Student: The target is a BppU N-terminal domain-containing protein, with this sequence: MTARNQNFVMYAGDTVEIEVPVANTDLTGVTIKWAMKRSVKGDNTLYRETPSGIEITDAAAGIFMIKLESIDTKDLIGSFYHEAELMDAIGNVSTIMTGTITIKPSGV

The starting antibody Fv, numbered sequentially along each chain, is: VH: QVQLVQSGAEVKKPGASVKLSCKASGYTSTNYQIHWVRQAPGQSLEWLGWIELDDGETQYSQKFQDRVTITRDTSARTSYMELSSLRSGDTAVYFCARNLAYSVNGPLLYWGKGTLVTVSS VL: DIQMTQSPDSLAVSLGERATINCKSSQSVQEDDNKNNDLAWYQQKPGQPPKVLIYWASGRLSGVPDRFSASGSGTDFTLTISSLQAADVAVYYCHQMDDSPATFGQGTKVEIK

Structure prediction before any mutation:
Amino acid sequence: MTARNQNFVMYAGDTVEIEVPVANTDLTGVTIKWAMKRSVKGDNTLYRETPSGIEITDAAAGIFMIKLESIDTKDLIGSFYHEAELMDAIGNVSTIMTGTITIKPSGV
Amino acid sequence: QVQLVQSGAEVKKPGASVKLSCKASGYTSTNYQIHWVRQAPGQSLEWLGWIELDDGETQYSQKFQDRVTITRDTSARTSYMELSSLRSGDTAVYFCARNLAYSVNGPLLYWGKGTLVTVSS
Amino acid sequence: DIQMTQSPDSLAVSLGERATINCKSSQSVQEDDNKNNDLAWYQQKPGQPPKVLIYWASGRLSGVPDRFSASGSGTDFTLTISSLQAADVAVYYCHQMDDSPATFGQGTKVEIK
């Protein structure tokens, strides 16, 4: 399965629920891991995995949700690399998403 | 589990207004658009406009911008569409649909069942 | 506004045969930065809302039969039903989400020959 590039923008300190589509994939019984980094080879700035901060909201349509809390991003600004990987019920692992997250400064 | 629940059928006279509602449910933020799309009997789909549920930003079809108003109640996760100065050509099924939260240019994945509006003398 | 033109307007195909629907946009619906094509295909049966089959030009929802496939890029797109079944009798729409207003094609009615 080929990873799709997905970019999104948020404000620092917002509570966000980001809906991510995965084409051609039923998400029943999968594990999803997601990380956000300053650079592709850097350490994780944020990490999420099912069921903690990643929820499969519509397995048949291939939709999962990334949940970020205010505390996770309140002191972050700028451009970040992010990626997600899927592990299916029999243990096969594939990268399903890569891209950029831009965190804009909040006035508060 | 995302569902869009639309208000019930309406019968109106020419010159009246109608206000329809669309309530979204499920595990989602409010940073997505609710689109309104109608279909007259035997006709193609016709886009009316959208509202971004979180901040209330709207875009309208140029054809309808003088008669349509789309609003929202973010806490109720509900969009409303009001069409004024009704005429018989406005008889149609009116659908609401939403895209995906924070996802760039995603499809209208979730659709309501539609609300029939009949405009007759 | 981006104009979406489907061809043909109607199509009669024998059961088990291939059905092909074309969609052309008046300008590119490909995103500059990630190269995704912001085009979806919908199926609509009488009395029902449209149902998404394909998004981003070629991404099939997992609940959609694999006899449905789609391809294309930029301005030219194709939906294919490889072996038509009775359940596939419907009207099919292409739809672009790259630029506002989000526009639909006129629809293609698919029937059994």

Tutor: All the structures and binding effects we discuss are computed predictions, not experimental findings.

Student: The first candidate pairs heavy Y102V with light W56N. Heavy Tyr102 lies against target Val16, Glu17 and Ile18, and light Trp56 against target Arg4, Gln6 and Pro21. Do these replacements improve complementarity?

Tutor: No, predicted binding worsens greatly, so the start remains the working design. No reliable pose emerges. Shrinking two aromatic side chains probably removes much buried surface, though neither can be blamed alone.

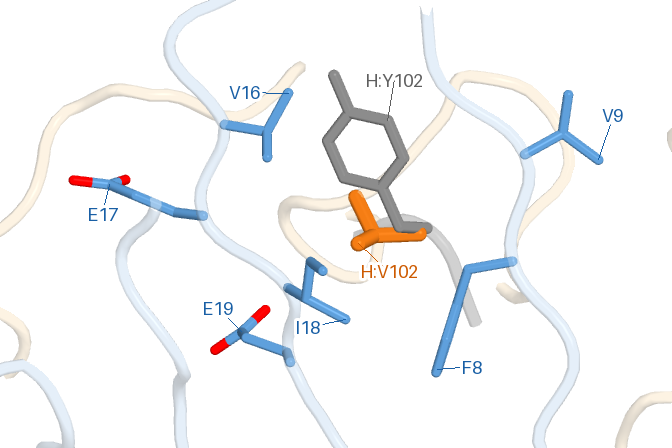
Heavy Y102V near target Val16, Glu17 and Ile18, with the old side chain gray, the new one orange and target residues blue. Dashes in these pictures mark polar contacts in a single prediction; the text counts only contacts that most of the models share.

Student: Heavy Arg98 forms a salt bridge with target Glu19. Light Tyr55, in the framework, touches target Pro21 and Ala23 and hydrogen-bonds to the latter's backbone. How do heavy R98N and light Y55W together affect the favourability of binding?

Tutor: It drops sharply in the prediction, and both are discarded. The binding geometry is uncertain, but asparagine cannot form the salt bridge, and tryptophan adds bulk while lacking tyrosine's hydroxyl. Either could matter.

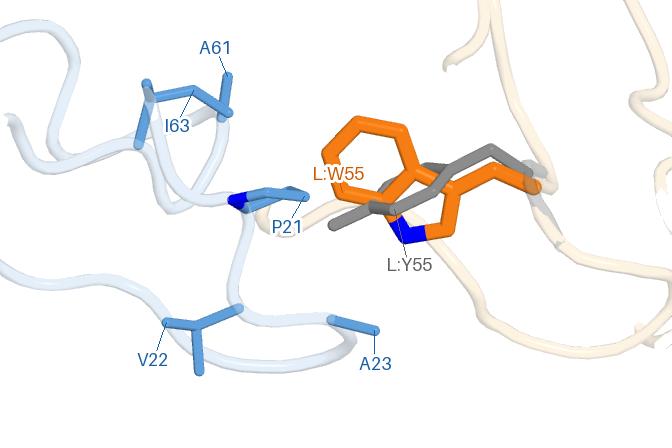
Light Y55W, laid onto the earlier design's pose, near target Pro21 and Ala23.

Student: Heavy Leu109 in CDR-H3 rests on target Ile63. Is heavy L109K a tighter or looser binder than the working design?

Tutor: Far looser, by prediction, so leucine stays. There is no trustworthy pose to inspect, but burying a charge against isoleucine is likely to be costly.

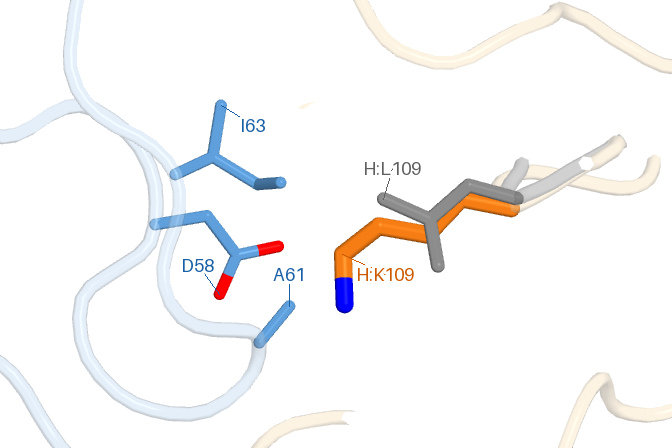
Heavy L109K, laid onto the earlier design's pose, near target Asp58, Ala61 and Ile63.

Student: Heavy Ser103, in the same loop, hydrogen-bonds to the backbone of target Glu19. Is binding gained or reduced with heavy S103T?

Tutor: Neither; computed binding is about the same, and serine stays. Threonine makes the same bond, and its extra methyl seems to add little.

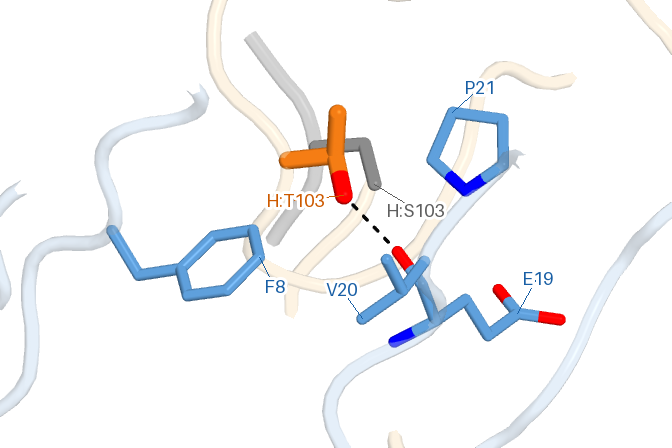
Heavy S103T beside target Glu19, Val20 and Pro21.

Student: Light Arg60 in CDR-L2 uses its backbone to hydrogen-bond with target Asn24. Could light R60K give a tighter hold?

Tutor: No, the modelled hold stays similar, and arginine remains. Lysine keeps those bonds, presumably because they depend on the main chain.

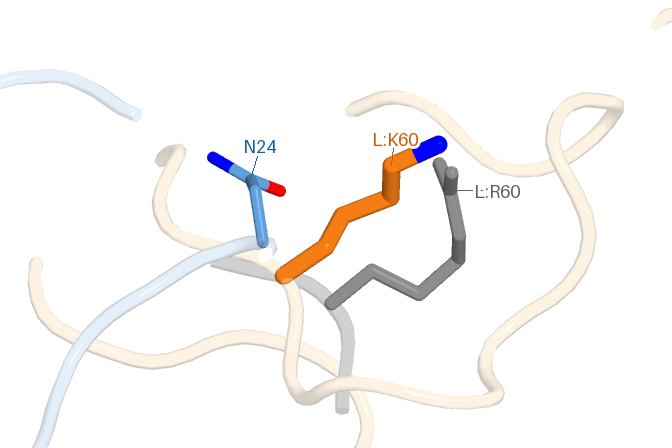
Light R60K beside target Asn24.

Student: Heavy Tyr27 in CDR-H1 touches target Glu55, while heavy Pro107 in CDR-H3 has no lasting contact. True or false: heavy Y27N with heavy P107F strengthens binding.

Tutor: True, predicted binding improves, and both enter the working design. Heavy Asn27 hydrogen-bonds to target Glu19 and heavy Phe107 settles against target Pro21, although light Trp56 loses contact with target Arg4. An amide suits a carboxylate and an aromatic ring suits proline, so either replacement could explain the gain.

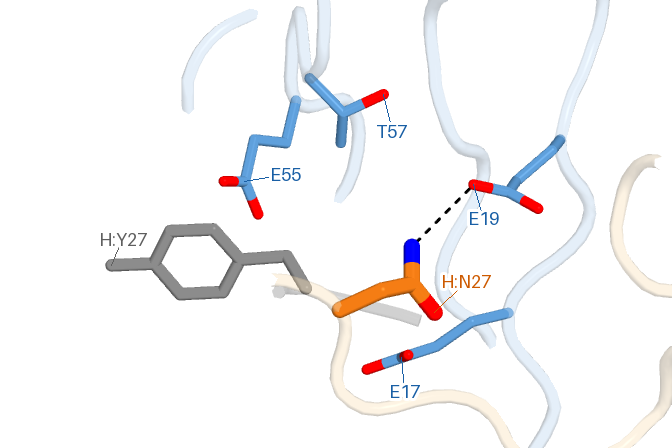
Heavy Y27N among target Glu17, Glu19 and Glu55.

Student: Light Ser62 in CDR-L2 now hydrogen-bonds to the target backbone at Thr25, Asp26 and Ala60, and touches target Thr25 and Ala61. Does light S62K improve the fit?

Tutor: No, computed binding is much worse, so serine is kept. Lysine lies against target Thr25, Asp26 and Ala60 without those bonds. Light Arg60 also loses a hydrogen bond to target Asn24, though heavy Leu109 gains contact with target Ala61. This site probably needs a small hydroxyl that can approach the backbone closely.

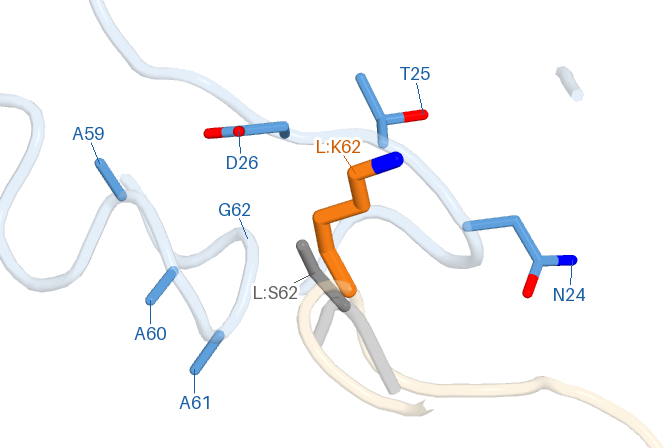
Light S62K near target Thr25, Asp26 and Ala60.

Student: Heavy Ser29 in CDR-H1 touches target Glu17 and bonds to it through its own backbone. How does heavy S29I affect the favourability of binding?

Tutor: It is essentially unaffected in the prediction, and serine stays. Isoleucine contacts target Glu17 and Glu19, heavy Tyr102 gains target Phe8 and the Val9 backbone, and heavy Asn105 meets target Pro21. However, heavy Asn27 and Thr28 lose their hydrogen bonds to target Glu19 and Glu17, respectively. The gains and losses may cancel.

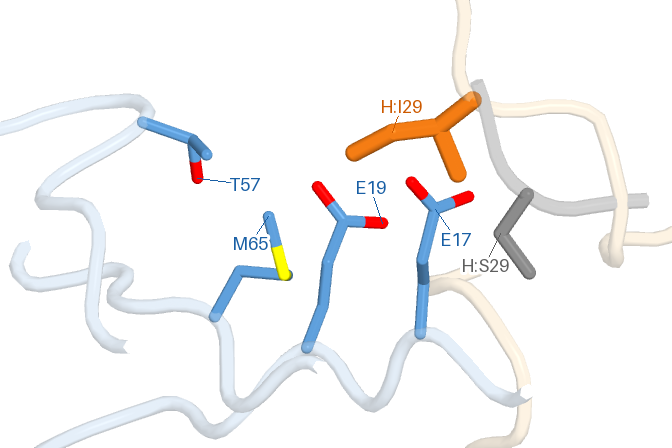
Heavy S29I near target Glu17 and Glu19.

Student: So heavy Ser29 still meets target Glu17, and heavy Arg98 still pairs with target Glu19. Is a candidate with heavy S29A and heavy R98N tighter or looser?

Tutor: Looser, as modelled, so neither is kept. Alanine still touches target Glu17, but the backbone bond and salt bridge vanish, as do the bonds from heavy Asn27 and Thr28. New contacts from heavy Gln1 to target Thr57 and Asp58, and from heavy Tyr102 to target Phe8, apparently cannot compensate. Both candidates containing heavy R98N fare worse, which suggests the salt bridge matters, although neither isolates it.

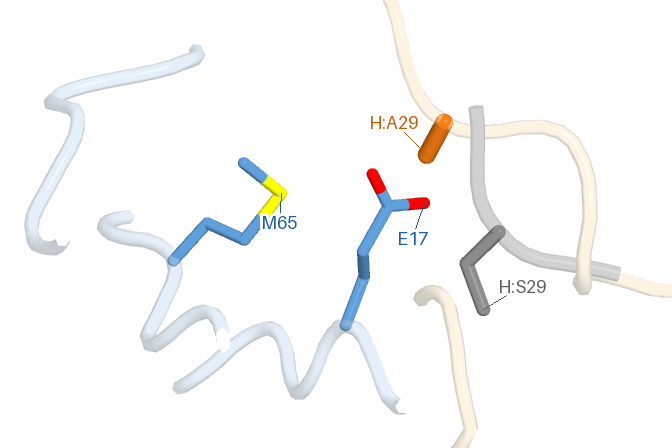
Heavy S29A near target Glu17 and Met65.

Student: Heavy Tyr102 lies along target Val16 to Ile18, and light Asn34 in CDR-L1 touches target Asn5 and makes a backbone hydrogen bond to it. Is binding gained or reduced with heavy Y102H plus light N34D?

Tutor: Neither; predicted binding is about level, and the working design stands. Histidine contacts target Phe8, Val16 and Ile18, while aspartate keeps only the backbone bond. Light Asn36, Trp56 and Leu61 pick up target Arg4, Ala3 and Ala61, respectively. The smaller ring seems to cover the hydrophobic patch adequately.

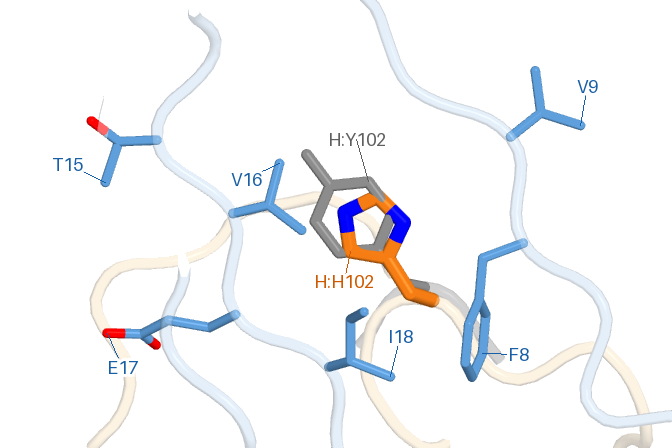
Heavy Y102H near target Phe8, Val16 and Ile18.

Student: Light Gly59 in CDR-L2 only grazes target Ala23. Could light G59D tighten the hold?

Tutor: Yes, a tighter hold is predicted, and it joins the working design. Aspartate forms a salt bridge with target Arg4 and rests on target Ala23. Elsewhere, heavy Tyr102 gains target Val9 and Met10, and light Asn34 trades its backbone bond to target Asn5 for a bond to target Asn7. This lone replacement earns the credit, most likely by placing a negative charge beside the arginine.

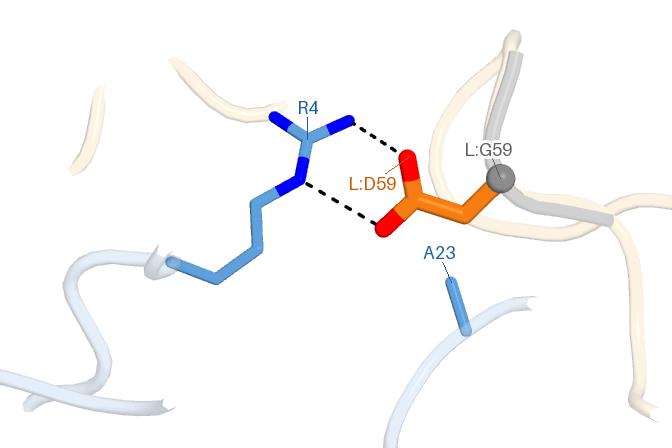
Light G59D beside target Arg4 and Ala23.

Student: Heavy Ser103 now has no persistent contact, and light Asp33 in CDR-L1 merely brushes target Asn5 and Asn7. True or false: heavy S103G with light D33P strengthens binding.

Tutor: False; expected binding is essentially unchanged, and neither is adopted. Neither new residue engages the target, while light Asn34 shifts from target Asn7 toward Asn5. There was probably little to lose at these positions.

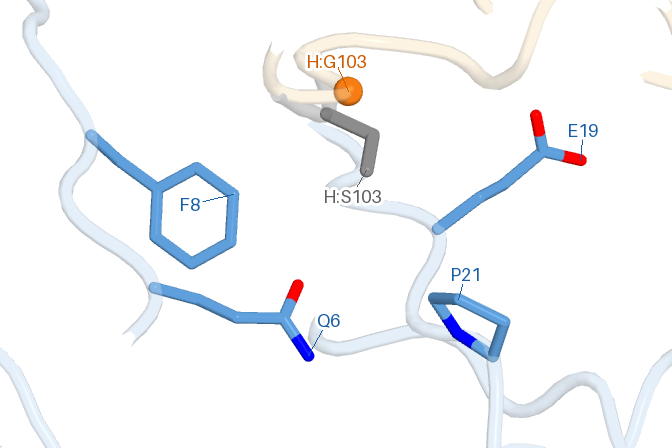
Heavy S103G with target Gln6, Phe8, Glu19 and Pro21.

Student: Light Asn34 hydrogen-bonds to target Asn5 and Asn7. Does light N34Y improve complementarity when paired with heavy S103G, at that same unengaged serine?

Tutor: No, modelled binding stays about the same, so both are left out. Tyrosine only skims target Asn5, glycine makes no stable contact, and heavy Tyr102 loses target Val9 and Met10. The contacts do not explain why these losses cost so little.

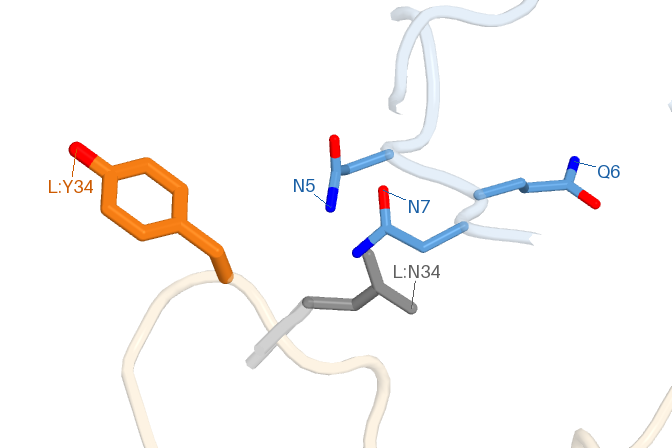
Light N34Y near target Asn5, Gln6 and Asn7.

Student: Light Lys35 in CDR-L1 has no consistent partner on the target. How does light K35D affect the favourability of binding?

Tutor: It is predicted to be largely unaffected, and lysine stays. Aspartate finds no partner either, which may be why reversing the charge is tolerated. Heavy Tyr102 again loses target Val9 and Met10, and light Asn34 loses its bond to target Asn7, suggesting that those contacts are dispensable.

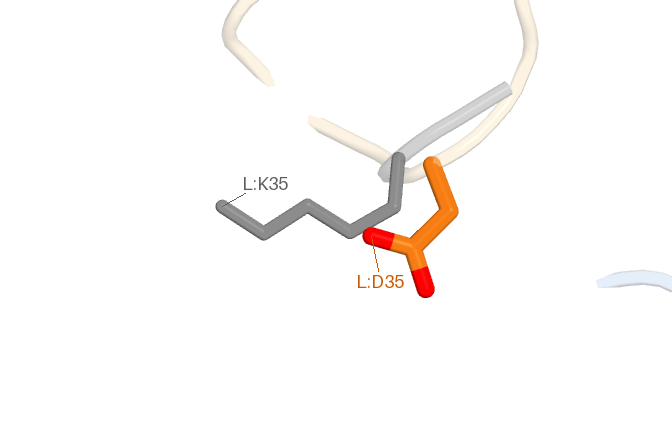
Light K35D, with no target residue close enough to be drawn.

Student: In the working design, heavy Tyr102 touches target Val9, Met10, Val16 and Ile18, bonding to the backbone of the first two. Light Met97 in CDR-L3 makes no lasting contact. Is heavy Y102M with light M97S tighter or looser?

Tutor: Tighter, by prediction, and both are carried forward. Heavy Met102 nestles against target Phe8 and Ile18, while light Ser97 stays unengaged. Heavy Asn31 gains a hydrogen bond to the backbone of target Glu17, and light Asp33 gains one to target Asn7. Flexible, nonpolar methionine may suit the patch better, but the serine could also help indirectly.

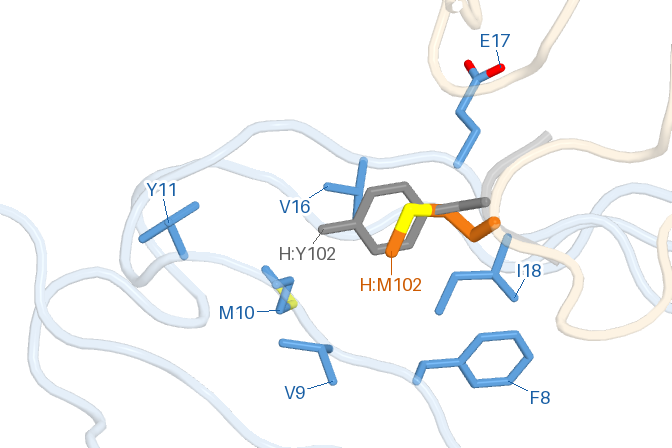
Heavy Y102M near target Phe8, Val16 and Ile18.

Student: Which design is best overall?

Tutor: The one carrying heavy Y27N, Y102M and P107F with light G59D and M97S. It is predicted to bind far better than the start, with a confidently modelled interface. Its sequence is: VH: QVQLVQSGAEVKKPGASVKLSCKASGNTSTNYQIHWVRQAPGQSLEWLGWIELDDGETQYSQKFQDRVTITRDTSARTSYMELSSLRSGDTAVYFCARNLAMSVNGFLLYWGKGTLVTVSS VL: DIQMTQSPDSLAVSLGERATINCKSSQSVQEDDNKNNDLAWYQQKPGQPPKVLIYWASDRLSGVPDRFSASGSGTDFTLTISSLQAADVAVYYCHQSDDSPATFGQGTKVEIK

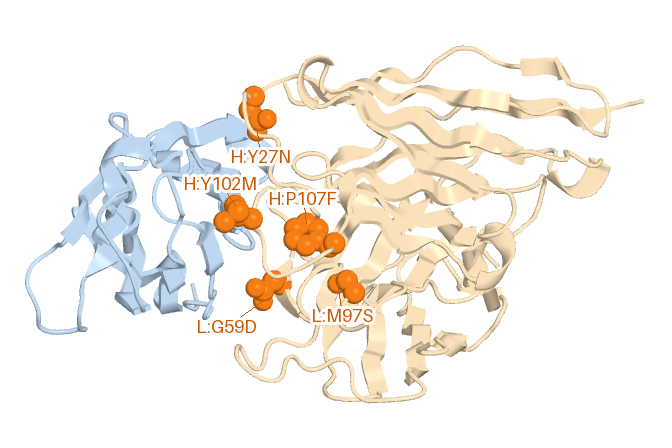
The final complex, with the target pale blue, the binder pale orange and side chains that differ from the start as orange spheres.

Student: What does this target want from a binder?

Tutor: The predictions favor matched charges: light Asp59 facing target Arg4 and, less directly shown, heavy Arg98 facing target Glu19. They also favor nonpolar cover, with heavy Leu109 on target Ile63, heavy Met102 on target Phe8 and Ile18, and heavy Phe107 on target Pro21. Compact hydrogen-bonding groups complete the interface, with light Ser62 against the target backbone and heavy Asn27 at target Glu19. The support for heavy Asn27, Met102 and Phe107 comes only from paired replacements.

The predictions argue against lysine at heavy 109 or light 62. They also favor keeping light Tyr55 and Trp56 around target Pro21 and avoiding valine at heavy 102, again on paired evidence. The replacements at heavy 103 and light 33, 34, 35 and 60 make little computed difference, so those positions appear more forgiving.